Researcher: The target is a UTRA domain-containing protein from Eubacteriales.

Target sequence: MEQGNRYILRDMERFEPITATLESRKFRSEYRVLDMEVTESNRYISQKLKIPIASRIFYFRKLRLVDGVPKSIEKTYILYDKVKGVESADLGKQSFYKTLQEMFGYVTRRSEEEILIVAAGEKEKELLGCGDGELMMIKGITYKEEPEPFEYFEIVAVSDLYEFRSVTRL

Starting nanobody sequence: EVQLVESGGGLVQAGGSLRLSCAASGFTGPIYYEGWYRQAPGKQRVVVASIISRGITYYPDSVKGRFTISRDNAKNTVYLQMNSLKPEDTAVYYCAKGEASSRRLFHWGQGTQVTVSS

Folding the sequences together gives this model.
Amino acid sequence: MEQGNRYILRDMERFEPITATLESRKFRSEYRVLDMEVTESNRYISQKLKIPIASRIFYFRKLRLVDGVPKSIEKTYILYDKVKGVESADLGKQSFYKTLQEMFGYVTRRSEEEILIVAAGEKEKELLGCGDGELMMIKGITYKEEPEPFEYFEIVAVSDLYEFRSVTRL
Amino acid sequence: EVQLVESGGGLVQAGGSLRLSCAASGFTGPIYYEGWYRQAPGKQRVVVASIISRGITYYPDSVKGRFTISRDNAKNTVYLQMNSLKPEDTAVYYCAKGEASSRRLFHWGQGTQVTVSS
Repeated sequence: MEQGNRYILRDMERFEPITATLESRKFRSEYRVLDMEVTESNRYISQKLKIPIASRIFYFRKLRLVDGVPKSIEKTYILYDKVKGVESADLGKQSFYKTLQEMFGYVTRRSEEEILIVAAGEKEKELLGCGDGELMMIKGITYKEEPEPFEYFEIVAVSDLYEFRSVTRL
Repeated sequence: EVQLVESGGGLVQAGGSLRLSCAASGFTGPIYYEGWYRQAPGKQRVVVASIISRGITYYPDSVKGRFTISRDNAKNTVYLQMNSLKPEDTAVYYCAKGEASSRRLFHWGQGTQVTVSS
């Protein structure tokens, strides 16, 4: 039975990027870039990245498919000066972090993540087929060696994509 | 009862073409996902084409450029056009359709055999 299966075990005791978890499994992930642009940061994004309002940022949004089935919509925001030229890459071919390593030598070190349950909007219903079902939202700030934020990301995912596990030490 | 019936399979020589059809009945709600999968003996069932409600398609590299998924809305039928067939394309091909709902239920057909001889 393939429906309702959990694809990703997220171990809350291990601090690794969410996208690395999927790539360590046997399931194939693919991406379809939905849009991409160099634009200006609004107040919210500027606060997340700790940059001035109206800073030039690189933004893209992609659909993640697992074994051909849409499972999440993922957004990335980065100060454009850090990734100048990235818009010429085929961002749907591979993990964004692999592209960053190949083009710029960047390796992320840590992230700060929040996990929420949210109602699906019209676009999510259209792309994910979730109906009135709730979605898991993961928001995070990614860091390299430097203390300032490198990337702000948002993931909204169908409820059967992730399983979270925690071990209580007593 | 939801039923999916595949047709169009058969024996074809390498380099040839086949067109698979999947007719559906019994759905009571909207369909957000339609896909074609294949399974060779002893192997996992794998996707070879999919399409979602906005017309976004997906193909793995092994078939990209050779296979095309399409839909006839009037007949509630999804097709797989398979060109430049190779012996490694030999498998049972399955149609799958996903309902738009909080459970995102998938329905599968019984499968149709495709055999590509060299």

Modeller: Every structure here, and every gain, loss or tie, is computed rather than measured.

Researcher: Numbering sequentially along each chain, how does E99V in the binder's CDR3 fare?

Modeller: It is strongly disfavored by the calculation. The glutamate only grazes target G129, yet with valine the nanobody cannot be placed reliably on the target. So slight a contact does not explain the loss, though a branched, nonpolar residue might alter the loop's shape. The starting sequence remains the working design.

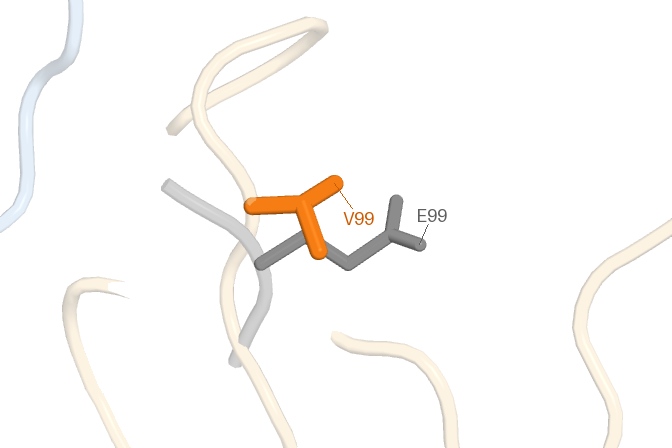
Binder replacement E99V, with the old side chain gray and the new one orange; target residues, blue in close-ups, are too distant to appear here. The close-ups each come from a single predicted structure, whose polar contacts are dashed; the text counts only contacts that most of the models share.

Researcher: What about Y58F in CDR2 together with A100Y in CDR3?

Modeller: The calculation favors this candidate, and it becomes the working design. Binder Y58 rests against target E30 and L65, and phenylalanine retains the leucine contact. At position 100, alanine meets only target G129, while the larger tyrosine also reaches K125 and G131. Binder Y32 now touches target L127 too, and hydrogen-bonds to its backbone. The broader contact may help, but neither replacement can be credited alone.

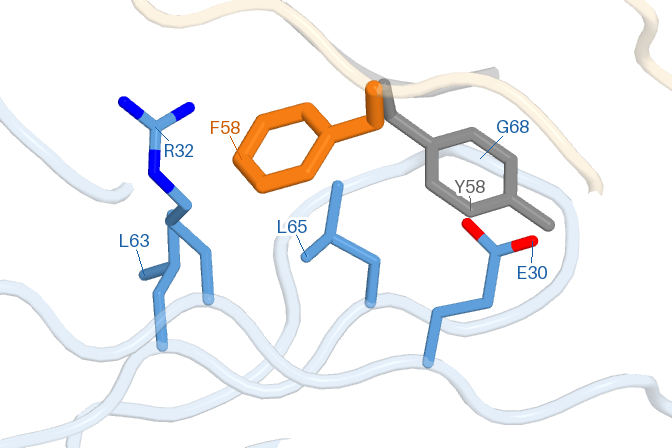
Binder replacement Y58F beside target E30, R32, L63, L65 and G68.

Researcher: And S101H with R104W, both in CDR3?

Modeller: That pair is heavily disfavored and is dropped. Binder S101 makes a backbone-to-backbone hydrogen bond with target G129. Binder R104, despite the nearby positive charge of target K71, hydrogen-bonds to the target backbone at P70 and L128 and lies against G129, C130 and V158. The candidate has no dependable pose. Tryptophan probably cannot reproduce arginine's flexible reach and hydrogen bonding, although the histidine may also contribute.

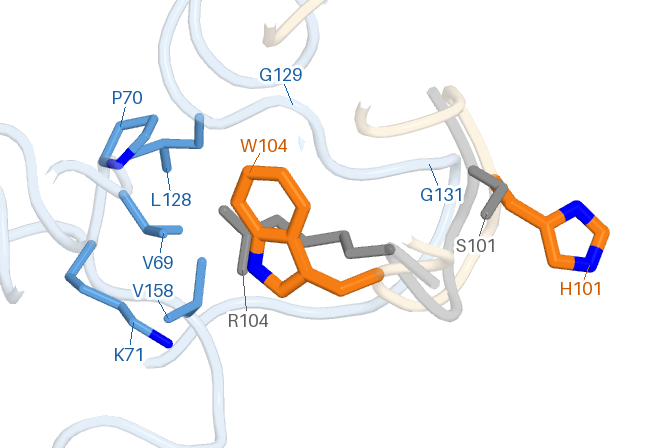
Binder replacements R104W and S101H, with target residues including P70, K71, L128, G129 and V158.

Researcher: What happens with Y32N in CDR1?

Modeller: The calculation disfavors it by a wide margin, so tyrosine stays. Its ring lies across target P70, L127, L128 and G129, and the residue hydrogen-bonds to the L127 backbone. Asparagine merely brushes G129. Binder S53 gains a hydrogen bond to the backbone of target E126, but binder S101 and S102 lose their backbone bonds to target G129 and C130, and binder Y100 loses target G131. This suggests that the ring also helps seat CDR3.

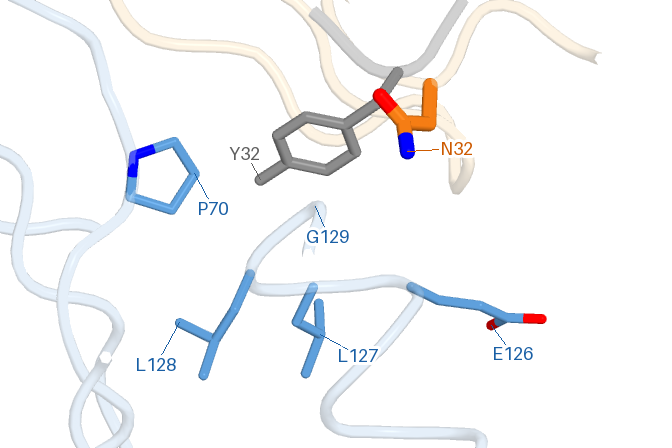
Binder replacement Y32N near target P70 and E126 through G129.

Researcher: How does S102P in CDR3 compare?

Modeller: It is favored, and proline joins the working design. The serine's backbone hydrogen bond with target C130 gives way to proline contact with target G133. Proline has no backbone NH to donate, but it restricts a loop's motion. That stiffening, or the new contact, may outweigh the lost bond.

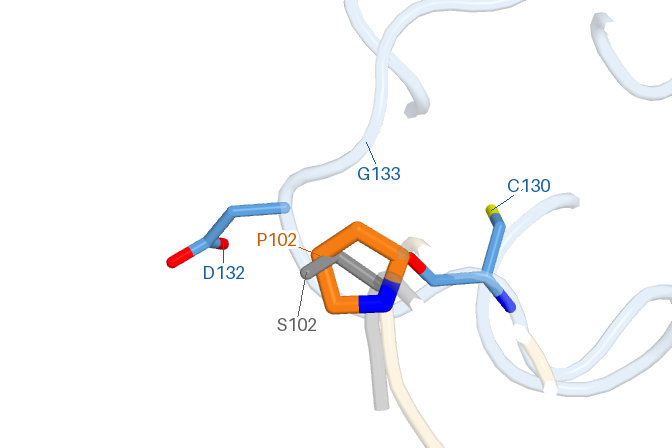
Binder replacement S102P beside target C130, D132 and G133.

Researcher: What comes of F58N in CDR2 plus R104L in CDR3?

Modeller: This candidate is strongly disfavored and is set aside. In the working design, F58 covers target E30 and L65, while R104 bonds to the target backbone at P70 and L128. No trustworthy arrangement emerges for the candidate. Asparagine offers little nonpolar surface, and a leucine side chain cannot hydrogen-bond, so either could be responsible.

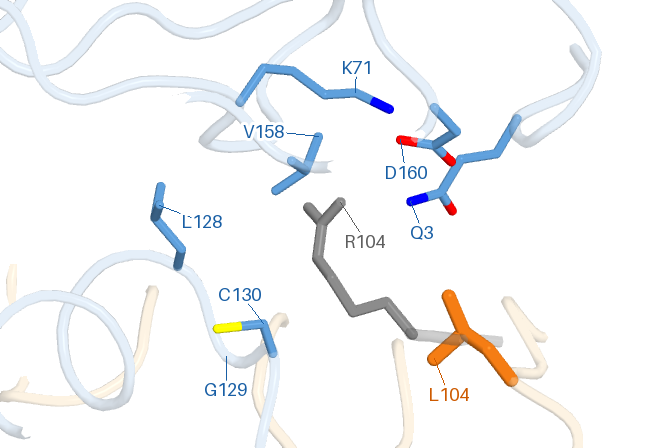
Binder replacement R104L, overlaid on the earlier design's pose, with target residues including K71, L128, C130, V158 and D160.

Researcher: Suppose Y32F in CDR1 comes with R54A in CDR2?

Modeller: The calculation finds little difference, and the working design stands. Phenylalanine loses the hydrogen bond to target L127 but still meets P70, L127, L128 and G129. Alanine still touches target E126, without arginine's salt bridge. Both polar interactions look dispensable, unless the replacements have offsetting effects.

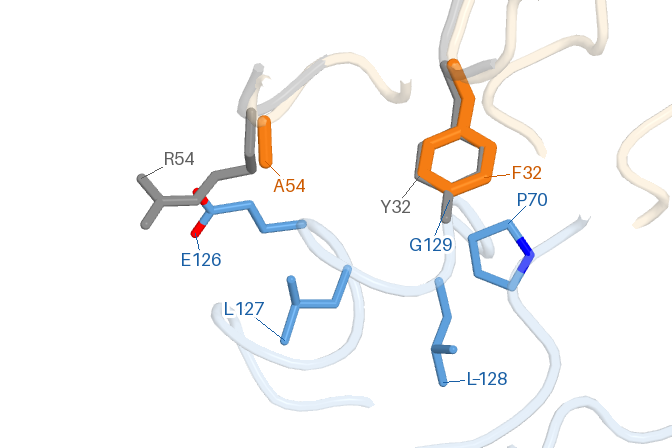
Binder replacements Y32F and R54A near target P70 and E126 through G129.

Researcher: What about T57Y in CDR2 and Y100G in CDR3?

Modeller: Together they are sharply disfavored, and neither is kept. Binder T57 uses its backbone to hydrogen-bond with target R32, and binder Y100 spreads over target K125, G129 and G131. The candidate's placement is too uncertain to assign contacts. Glycine removes the ring and may loosen CDR3, while a bulky tyrosine could disturb CDR2.

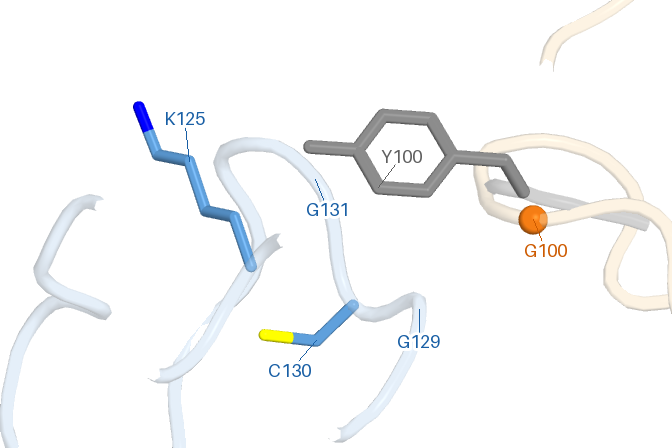
Binder replacement Y100G beside target K125, G129, C130 and G131.

Researcher: How do I52P and I56N, both in CDR2, come out?

Modeller: The calculation strongly disfavors them, so both isoleucines stay. Binder I52 sits against target P70 and L127, and binder I56 against target R32. With the replacements, no convincing pose is found. Proline could distort the backbone and asparagine gives up nonpolar surface, but their effects cannot be separated.

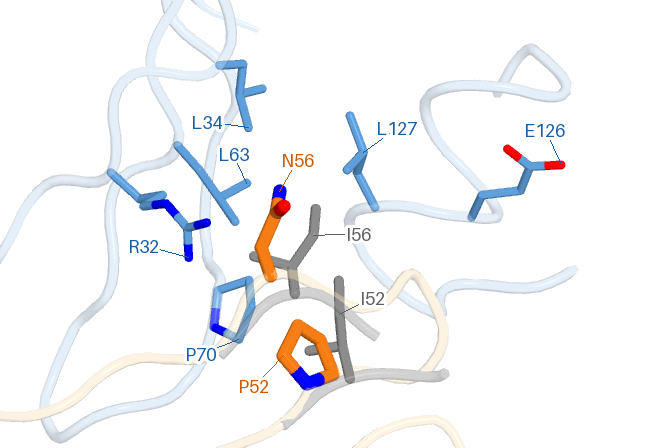
Binder replacements I52P and I56N, overlaid on the earlier design's pose, with target residues including R32, L63, P70 and L127.

Researcher: And Y32A on its own in CDR1?

Modeller: It is disfavored, leaving the working design unchanged. Alanine keeps contact with target G129 but gives up P70, L127 and L128, including the hydrogen bond to L127. Binder S53 picks up a bond to the backbone of target E126, apparently too little compensation. A methyl group seems too small to cover this patch.

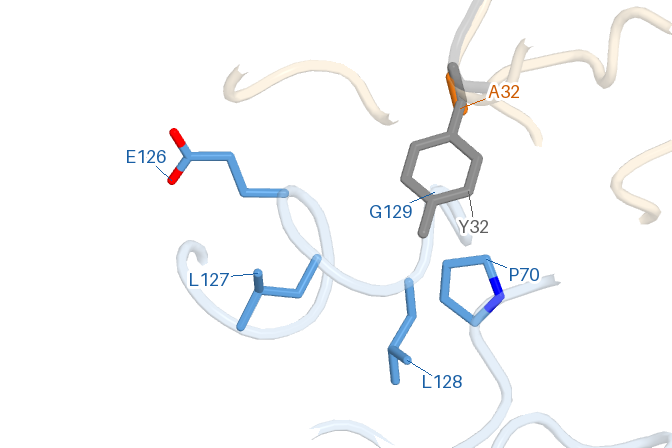
Binder replacement Y32A near target P70 and E126 through G129.

Researcher: What is the result of Y33V in CDR1 with R104H in CDR3?

Modeller: They are heavily disfavored and are not carried forward. Binder Y33 lies along target G68, V69 and P70 and bonds to the G68 backbone, whereas valine reaches only P70. Histidine preserves arginine's bond to target L128 and contact with V158, but loses P70, G129 and C130. Binder Y32 also parts from target L127. New contacts from binder S50 and S53, to target G68 and E126 respectively, seem unable to make up for the shorter side chains.

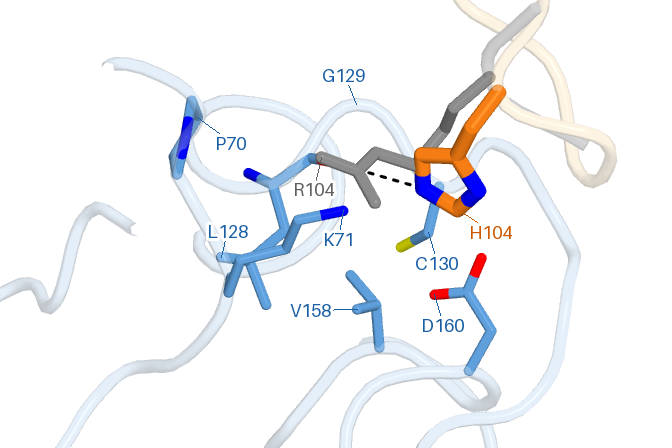
Binder replacement R104H, with target residues including P70, K71, L128, V158 and D160.

Researcher: How about R54A in CDR2 paired with Y100F in CDR3?

Modeller: This pair is favored by the calculation, and both enter the working design. Alanine gives up the salt bridge with target E126 and only skims E126 and L127. Phenylalanine holds on to target G129 but no longer meets K125 or G131. The contacts shrink, so they do not explain the gain, and neither replacement is isolated.

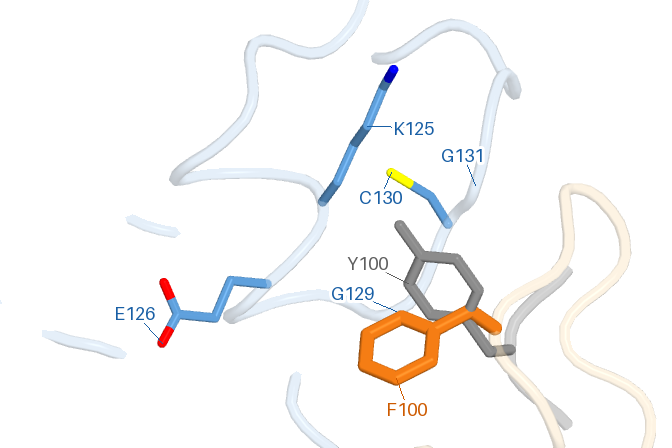
Binder replacement Y100F beside target K125, E126 and G129 through G131.

Researcher: What do F58R in CDR2 and F100W in CDR3 do?

Modeller: They are disfavored by a large margin, and both phenylalanines remain. Binder F58 contacts target E30, L65 and G68, and binder F100 rests on target G129. The candidate cannot be positioned with any certainty. Arginine may suit the leucine poorly, even with a glutamate nearby, or tryptophan may be too bulky against the target loop.

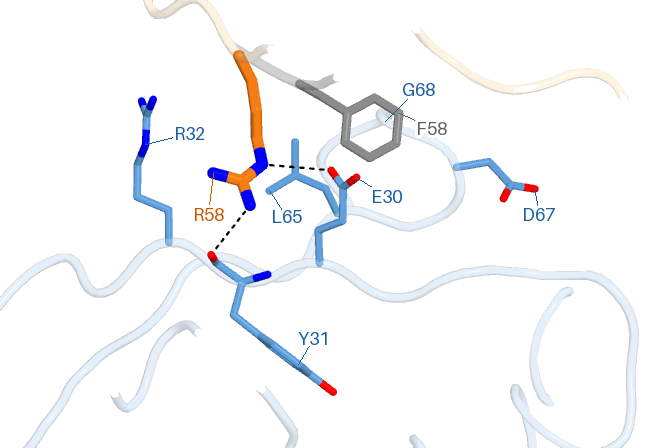
Binder replacement F58R, with target residues including E30, R32, L65 and G68.

Researcher: And A54S with F58Y, both in CDR2?

Modeller: The calculation rates this candidate about level with the working design, which is retained. Serine, like alanine, hardly reaches target E126 and L127. Tyrosine keeps target E30 and G68 but loses L65. The added hydroxyls appear to be tolerated together, without clear benefit.

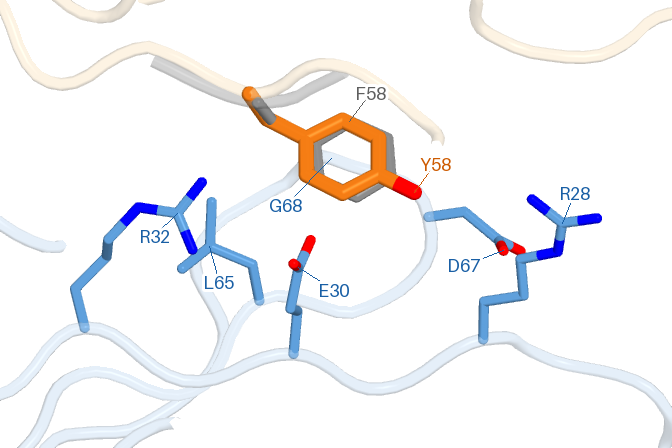
Binder replacement F58Y, with target residues including E30, L65, D67 and G68.

Researcher: How does Y32I in CDR1 fare alongside S101D in CDR3?

Modeller: The combination is strongly disfavored and is not adopted. Isoleucine touches target G129 but loses tyrosine's contacts with L127 and L128. Aspartate only brushes target G129 and C130, without serine's backbone bond to G129. Binder P102 also loses target G133, and binder R104 loses target G129 and C130. CDR3 seems to ease away from the target loop, which either replacement could cause.

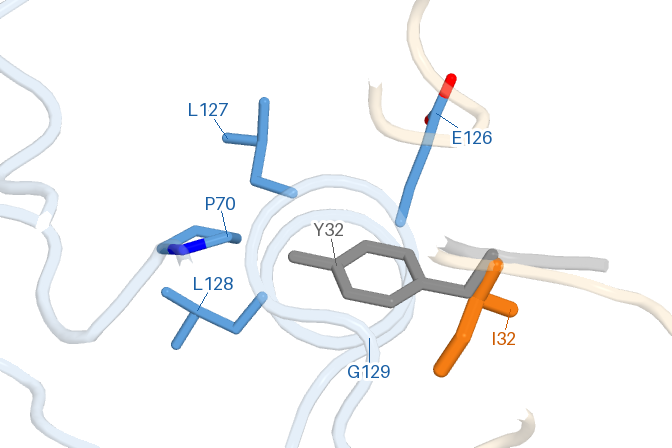
Binder replacement Y32I near target P70 and E126 through G129.

Researcher: Which design ranks highest overall?

Modeller: The one carrying R54A, Y58F, A100F and S102P. The calculation strongly favors it over the start, and its predicted interface is moderately confident.

Its sequence is: EVQLVESGGGLVQAGGSLRLSCAASGFTGPIYYEGWYRQAPGKQRVVVASIISAGITFYPDSVKGRFTISRDNAKNTVYLQMNSLKPEDTAVYYCAKGEFSPRRLFHWGQGTQVTVSS

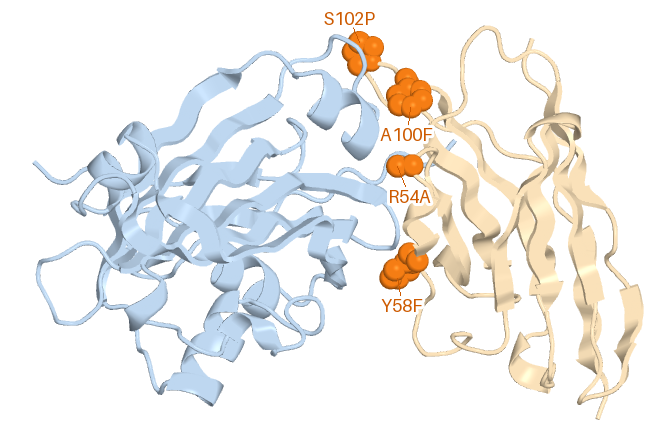
The whole final complex, with the target pale blue, the binder pale orange and side chains that differ from the start as orange spheres.

Researcher: What does this target want from a binder?

Modeller: The predictions favor covering the target's helix end and loop from L127 to G133, along with the patch around L65 and P70. Binder position 32 has the clearest preference, an aromatic ring. Alanine and asparagine are each disfavored alone, as is isoleucine in a pair, while phenylalanine appears tolerated.

In the binder's CDR3, the predictions favor proline at 102 and retaining E99, despite its scant contact. The top design also has phenylalanine at 100, with S101 and R104 hydrogen-bonding to the target backbone. Every candidate replacing R104 is strongly disfavored, though each carries another replacement.

Elsewhere on the binder, paired replacements support keeping Y33, nonpolar I52 and I56, T57, and phenylalanine or tyrosine at 58. Position 54 can be small and needs no salt bridge. The predictions argue against removing the ring at 32 or putting valine at 99 and, less certainly, against asparagine or arginine at 58, glycine or tryptophan at 100, and changes that cost CDR3 its hydrogen bonds to target P70, L128 and G129.